Scientist: An arginine projects from a helix of our target, a helix-turn-helix protein from Clostridium magnum, at a site it shares with a second helix and a loop. The binder is a nanobody, numbered sequentially along its chain rather than by an antibody scheme.

Target: MIENNLKKYRKRLSITQQMIANELGVTKQYISKIERGEDTPNIDLCYRIKKYFENSAFEKSNGTQCINLKIEDLFYETNDVDIMNI

Starting nanobody: EVQLVESGGGVVQPGGSLRLSCAASGSNGNYLIMAWYRQAPGKQRELVALIFNSGSTESADSVKGRFTISRVNAKDTVYLQMNSLRPEDTALYYCYMLRIVRGEFVDYWGQGTLVTVSS

Co-folded model of the target and the binder:
């Protein structure tokens, strides 16, 4: 089961769901599904989200701050909780 | 080490104005956000206004048109200009800074400056 920290990082960077949707060429509704754990993006999309967040931090800090995200900071596997809930 | 020192709080009548100041040291102008938060007695701390290092600003709907965040050339001092003050603006006002240090978000808080709006 793949869980995520997308909402956490999005809010820390002051990014809206619509901004992510525009960047990725998807709907805001799809971003909302991802954040609720109802869908998991493919690996290409995961890397594009990571890059978008990294670029946003760099630009919003006027080039003074770099966040080095790993995919695992955004999307990570868990086995115990979701198995018990199915 | 980052330190944030607020000043400018006080007692003012409704409709009055105050300007809060926050002096940051130790960041060398390297931050993502500086902001003002406030906490009224019995309430949760809430964002009032923020400024990104890049210069763009945002403010809470409850203070739009009345409060303005700004900063000096060196980017390490921020102000909150508070106009048309109301009794509900009475709170402890905190300076806040968000940095990324070694790839992690780090929050810094001042100790707060008290604003009292009373007739």
């Amino acid at each position: 089961m793949i869980e995520n920290n997308l909402k956490k990082y999005r809010k820390r960077l002051s990014i809206t769901q619509q901004m992510i949707a525009n960047e990725l060429g998807v709907t805001k509704q799809y971003i909302s599904k991802i954040e609720r754990g109802e869908d998991t993006p493919n690996i290409d999309l995961c890397y594009r989200i990571k890059k978008y967040f990294e670029n946003s931090a760099f630009e919003k800090s006027n080039g003074t701050q770099c966040i080095n995200l790993k995919i695992e900071d955004l999307f990570y596997e868990t086995n115990d909780v979701d198995i018990m809930n199915i | 080490e980052v330190q944030l020192v607020e000043s400018g709080g006080g007692v003012v009548q409704p409709g009055g104005s105050l300007r809060l100041s926050c002096a940051a040291s130790g960041s060398n102008g390297n931050y993502l956000i500086m902001a003002w938060y406030r906490q009224a007695p019995g309430k949760q701390r809430e964002l009032v206004a923020l400024i990104f290092n890049s210069g763009s600003t945002e403010s809470a709907d409850s203070v739009k048109g009345r409060f303005t965040i700004s900063r000096v050339n060196a980017k390490d001092t921020v102000y909150l200009q508070m106009n048309s003050l109301r009794p509900e603006d009475t709170a402890l006002y905190y300076c806040y800074m968000l940095r990324i240090v070694r790839g992690e978000f780090v929050d810094y808080w001042g100790q707060g400056t008290l604003v009292t709006v009373s007739s």

Colleague: That arginine is R12, which forms a salt bridge with D107 in the nanobody's CDR3 loop, while CDR1 and CDR2 meet the target around K60, S61 and T64. All structures and outcomes here are computed, not measured.

Scientist: Take the substitution I33K in CDR1. The isoleucine only grazes target R12 and S14. What does lysine do?

Colleague: Predicted affinity is higher, so this variant becomes the reference, the design that later substitutions build on and are compared with. K33 hydrogen bonds to the backbone of R12, probably supplying a donor that isoleucine lacks.

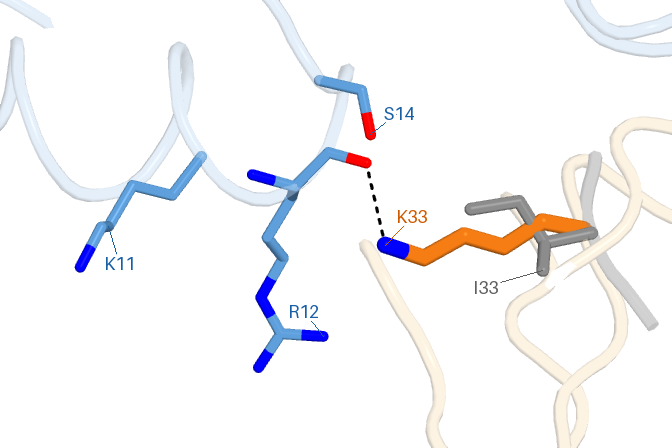
I33K beside target K11, R12 and S14, with the old side chain gray, the new one orange and target residues blue. In every panel, a dashed line is a polar contact in that particular model; some don't hold up in repeat predictions, and the text doesn't count them.

Scientist: In CDR3, F105 rests against target Y9, R12 and I67. How does F105K fare?

Colleague: It is far inferior by the score. No reliable binding arrangement emerges, so the new contacts are unknown. A charged tip may be a poor match for the nonpolar surfaces of Y9 and I67, especially beside positive R12.

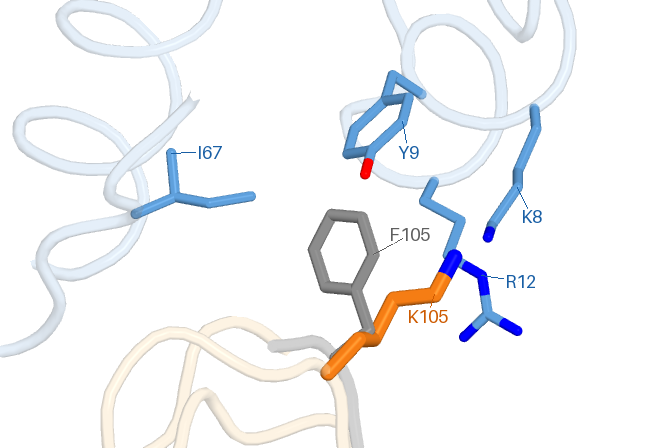
F105K laid onto the earlier design's pose, with target K8, Y9, R12 and I67.

Scientist: And F52R, where the CDR2 ring lies against target S14 and K60?

Colleague: Predicted affinity is much lower. R52 hydrogen bonds to S14 but leaves K60, and although new bonds form elsewhere, binder K33 loses its bond to target R12. Polar contacts apparently cannot replace the ring's packing.

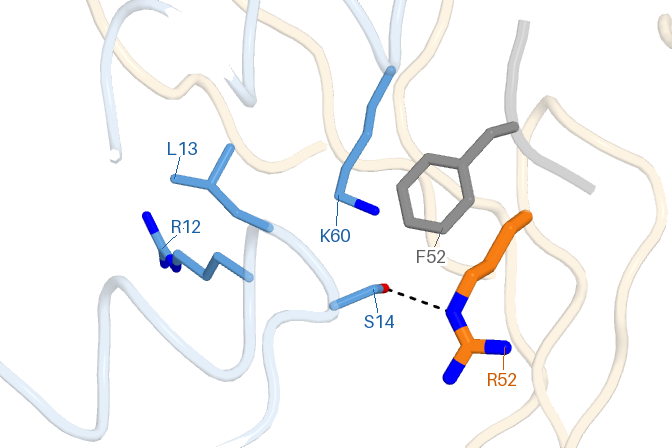
F52R with target R12, L13, S14 and K60.

Scientist: L98 in CDR3 leans on target R12. What about L98Y?

Colleague: That variant is far inferior by the score, and it cannot be placed on the target with confidence. Tyrosine might be too bulky here, but there are no contacts to confirm that.

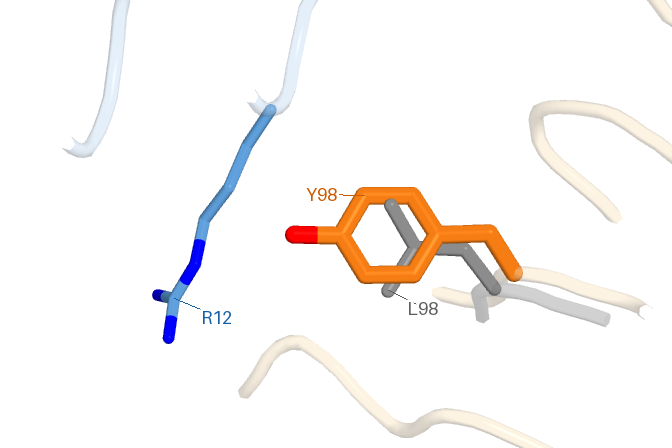
L98Y next to target R12.

Scientist: Suppose K33R and S54N come together. K33 bonds to the target's R12 backbone, while S54 in CDR2 touches target K60 and bonds to its backbone.

Colleague: Predicted affinity is about the same, so neither is kept. R33 retains the bond and adds packing against R12. N54 stays on K60, bonds to the target's E59 backbone and touches its N62. The added contacts bring no evident net benefit.

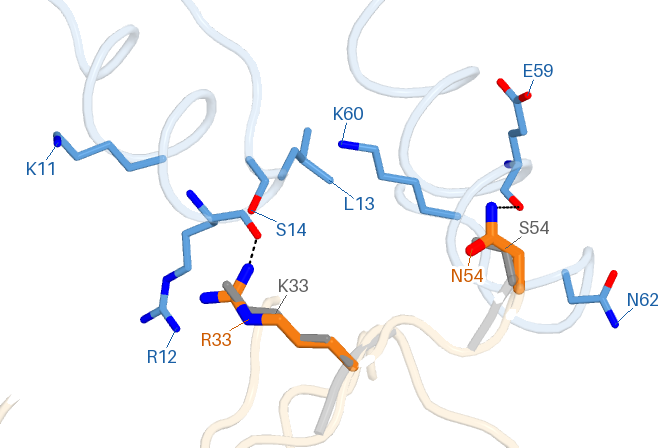
K33R and S54N, with target residues including R12, E59, K60 and N62.

Scientist: What if K33W replaces that lysine at the target's R12 backbone?

Colleague: The result is inferior by the score. W33 still makes the bond, but binder I100 loses contact with target C66. Perhaps the large ring disturbs the neighboring fit in a way that a flexible side chain avoids.

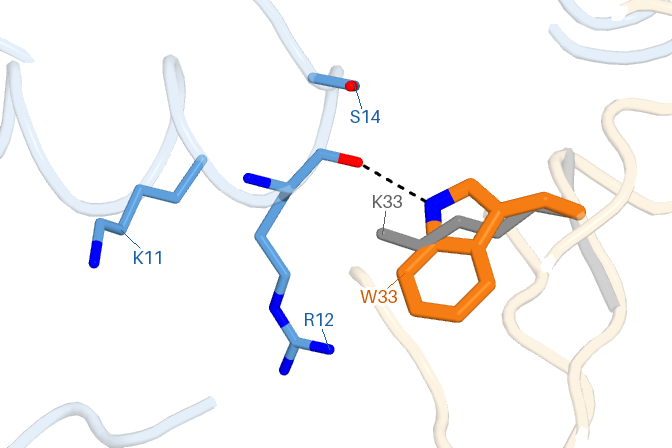
K33W near target K11, R12 and S14.

Scientist: Now pair F52E with G103D. F52 sits against target S14 and K60, and G103 in CDR3 just brushes target C66, I67 and N68.

Colleague: The pair has much lower predicted affinity. E52 bonds to S14 and forms a salt bridge with K60, while D103 touches I67 and pairs backbones with N68. However, binder N53 loses its backbone bond to K60. Removing the ring may outweigh the gains, though the two effects cannot be separated.

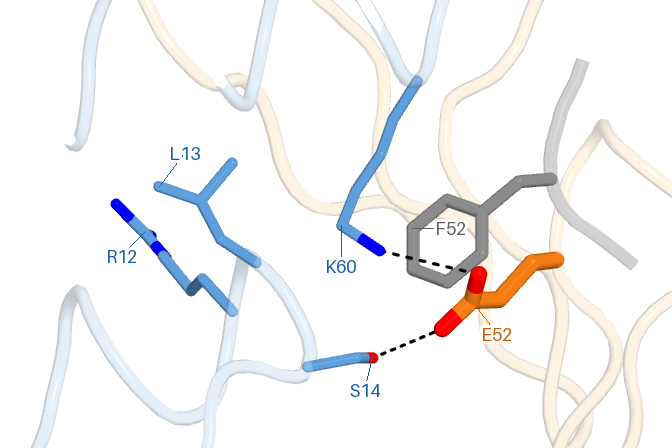
F52E among target R12, L13, S14 and K60.

Scientist: How about F52N alone, putting a small neutral amide where the ring meets target S14 and K60?

Colleague: By the score, it is far inferior. N52 hardly reaches K60, which also loses its packing with binder L32 and its backbone pairing with binder S54. This suggests that the ring helps seat its neighbors too.

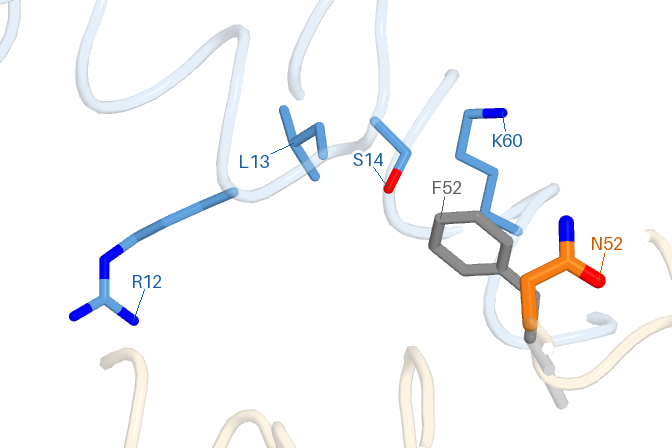
F52N with target R12, L13, S14 and K60.

Scientist: Consider G103N with D107E. The glycine skims target C66, I67 and N68, and the aspartate holds the salt bridge to target R12.

Colleague: This variant is superior by the score, and both substitutions join K33 in the reference. N103 lies against N68 and bonds to its backbone, E107 has no stable contact, and binder K33 gains a bond to target S14. The hold on N68 plausibly outweighs the lost bridge, but neither substitution can be credited alone.

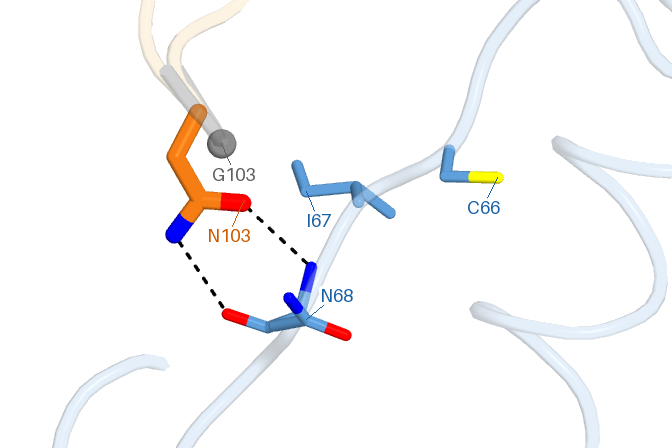
G103N beside target C66, I67 and N68.

Scientist: With that asparagine touching target N68 and bonding to its backbone, what does N103K do?

Colleague: It lowers predicted affinity. K103 touches target I67 and N68 and pairs backbones with N68, and binder E107 bridges to target R12. Yet binder K33 and N53 lose their bonds to target S14 and T64, respectively. The longer side chain may shift the whole interface.

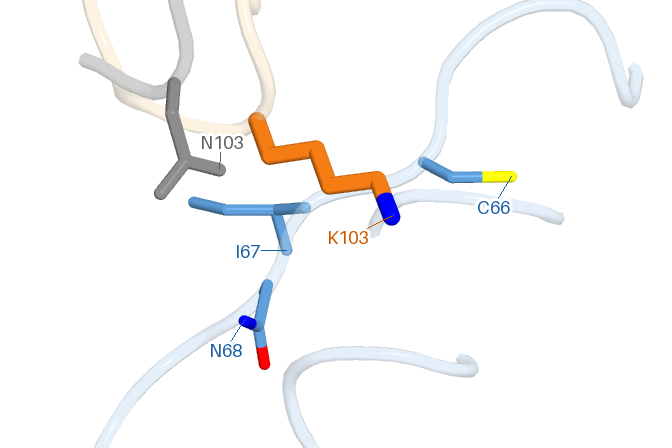
N103K with target C66, I67 and N68.

Scientist: I100 in CDR3 nestles against target Q65, C66 and I67, with its backbone bonded to Q65. What follows from I100Q?

Colleague: A much lower predicted affinity. Q100 keeps the Q65 bond and adds one to the I67 backbone, but its packing shrinks to I67, and binder N103 lets go of target N68. A branched hydrophobic side chain probably fits this loop better.

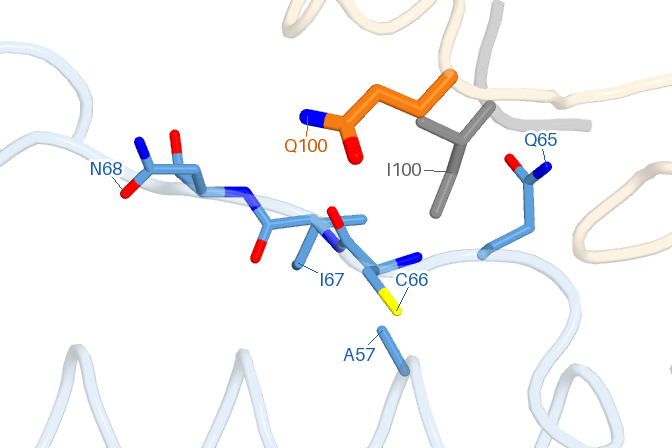
I100Q with target A57, Q65, C66, I67 and N68.

Scientist: G29 in CDR1 has only a glancing contact with target T64. And G29S?

Colleague: The score is essentially level, and the reference stands. Serine is just as peripheral, which probably explains the tolerance, although binder N53 picks up a bond to the target's S61 backbone.

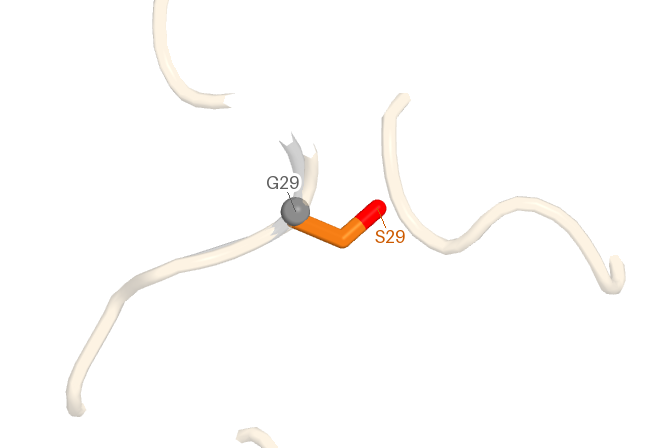
G29S, with no target residue close enough to be drawn.

Scientist: In this reference F52 still lies against target S14 and K60. How does F52R behave here?

Colleague: It is far inferior by the score again. R52 now touches K60, bringing two positive charges together, and binder L32 loses its contact with K60. Repulsion may contribute, but since acidic and neutral replacements also fare badly, the missing ring is the likelier common cause.

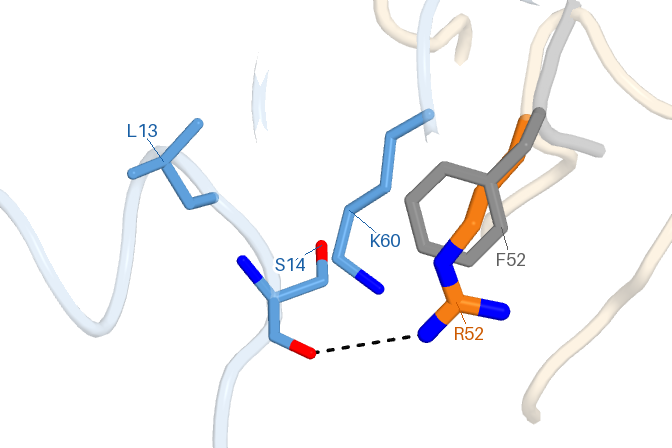
F52R near target L13, S14 and K60.

Scientist: What about S54N by itself? The serine touches target K60 and pairs backbones with it.

Colleague: Predicted affinity hardly moves, so serine stays. N54 preserves both contacts and again reaches target E59 and N62, while binder N53 loses its bond to target T64. The backbone pairing, available to either residue, may be what matters.

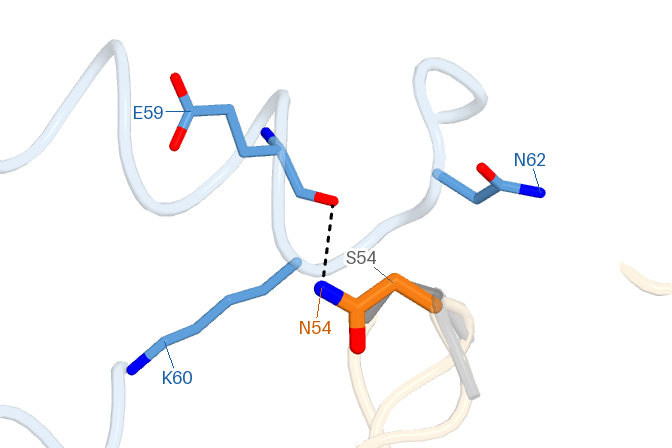
S54N beside target E59, K60 and N62.

Scientist: F105 currently covers target Y9, R12, L13 and I67. Where does F105I land?

Colleague: About even with the reference by the score, and it is not carried forward. I105 keeps all those partners except L13. Set beside the lysine variant, this suggests that hydrophobic character matters more here than aromaticity.

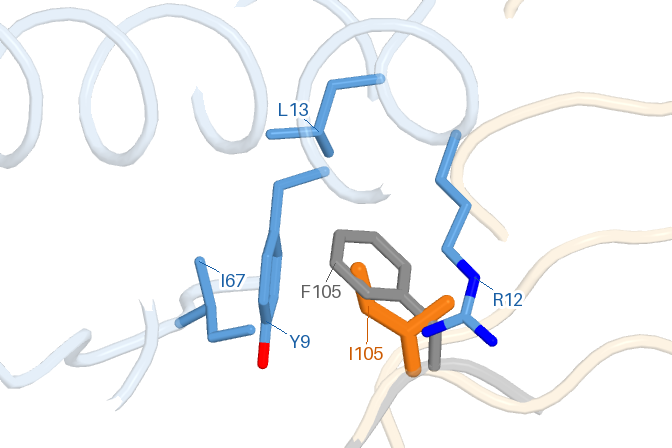
F105I with target Y9, R12, L13 and I67.

Scientist: Back at N103, which touches target N68 and bonds to its backbone, what does N103H give?

Colleague: Lower predicted affinity. H103 bonds to the target backbone at C66 and N68 and touches I67 and N68. As with lysine, though, binder K33 and N53 lose their bonds to target S14 and T64. A larger residue here may gain locally at a cost elsewhere.

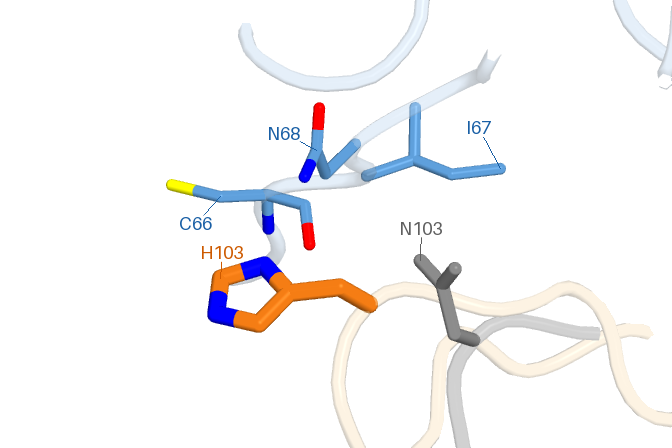
N103H next to target C66, I67 and N68.

Scientist: Take L32D with F52Q. L32 in CDR1 contacts target A57, K60 and S61, and F52 contacts target S14 and K60.

Colleague: Together they are far inferior by the score, with no trustworthy arrangement of the complex. Both hydrophobic partners of K60 become polar, which probably undoes the packing there, but the share due to L32D is unknown.

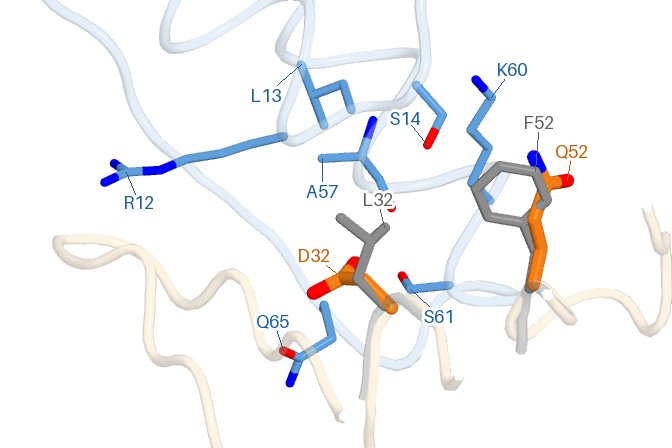
L32D and F52Q laid onto the earlier design's pose, with target residues including S14, A57, K60 and S61.

Scientist: N53 in CDR2 pairs backbones with target K60, touches S61 and bonds to T64. What happens with N53H?

Colleague: Predicted affinity is roughly unchanged, and asparagine remains. H53 gives up both bonds, but bonds to the S61 backbone and rests against S61 and T64. New bonds from binder L32 and S54 may help balance the exchange.

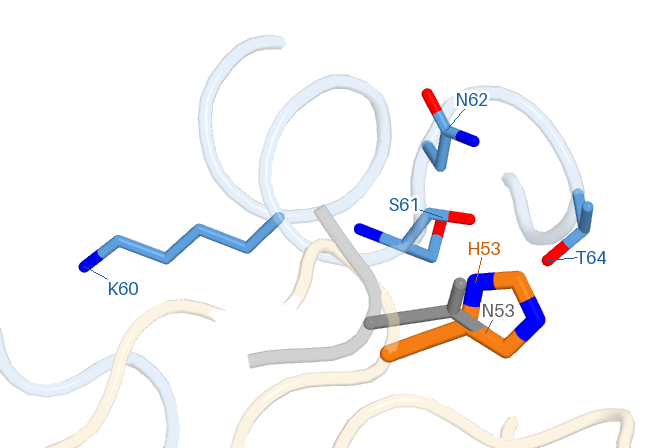
N53H with target K60, S61, N62 and T64.

Scientist: And L98E, at the leucine that leans on target R12?

Colleague: Predicted affinity is higher, making this variant the reference. E98 keeps the packing against R12 and adds a salt bridge, while binder L32 and F52 gain contact with target L13. Glutamate probably suits the spot by offering a complementary charge without tyrosine's bulk.

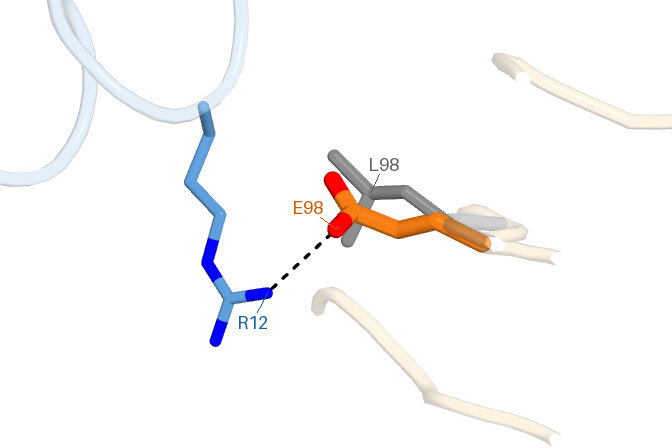
L98E beside target R12.

Scientist: Which design is best overall?

Colleague: The one carrying I33K, L98E, G103N and D107E. It is far superior to the start by the score, and its interface is predicted with confidence.

Final nanobody: EVQLVESGGGVVQPGGSLRLSCAASGSNGNYLKMAWYRQAPGKQRELVALIFNSGSTESADSVKGRFTISRVNAKDTVYLQMNSLRPEDTALYYCYMERIVRNEFVEYWGQGTLVTVSS

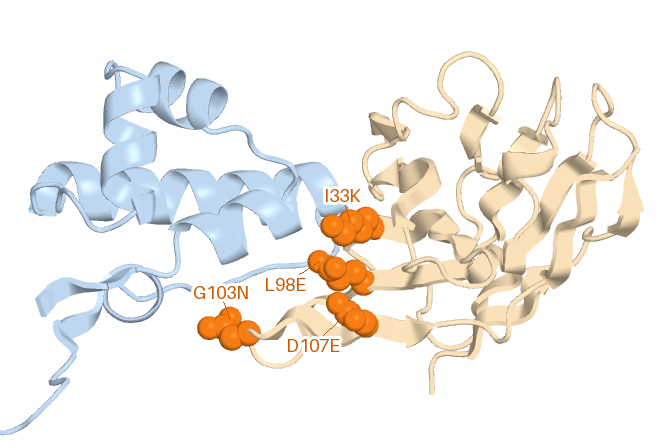
The whole final complex, with the target pale blue, the binder pale orange and side chains that differ from the start as orange spheres.

Scientist: So what does this target want from a binder?

Colleague: Around target R12, the predictions favor an acidic partner for the side chain and a flexible donor for the backbone. Binder E98 and E107 both form salt bridges with it in the final complex, though only E98 has an isolated benefit. K33 supplies the donor, and at the target's N68 the favored partner is asparagine at binder position 103.

They also favor hydrophobic packing: binder F52 against target L13, S14 and K60, with L32 alongside; I100 along the target loop from Q65 to I67; and phenylalanine or isoleucine at 105 over target Y9 and I67. Binder positions 29, 53 and 54 tolerate the substitutions tried.

The predictions argue against polar or charged replacements at 52, 100 and 105, large rings at 33 and 98, and lysine or histidine at 103. An added hydrogen bond or salt bridge tends to raise predicted affinity only when the surrounding packing survives.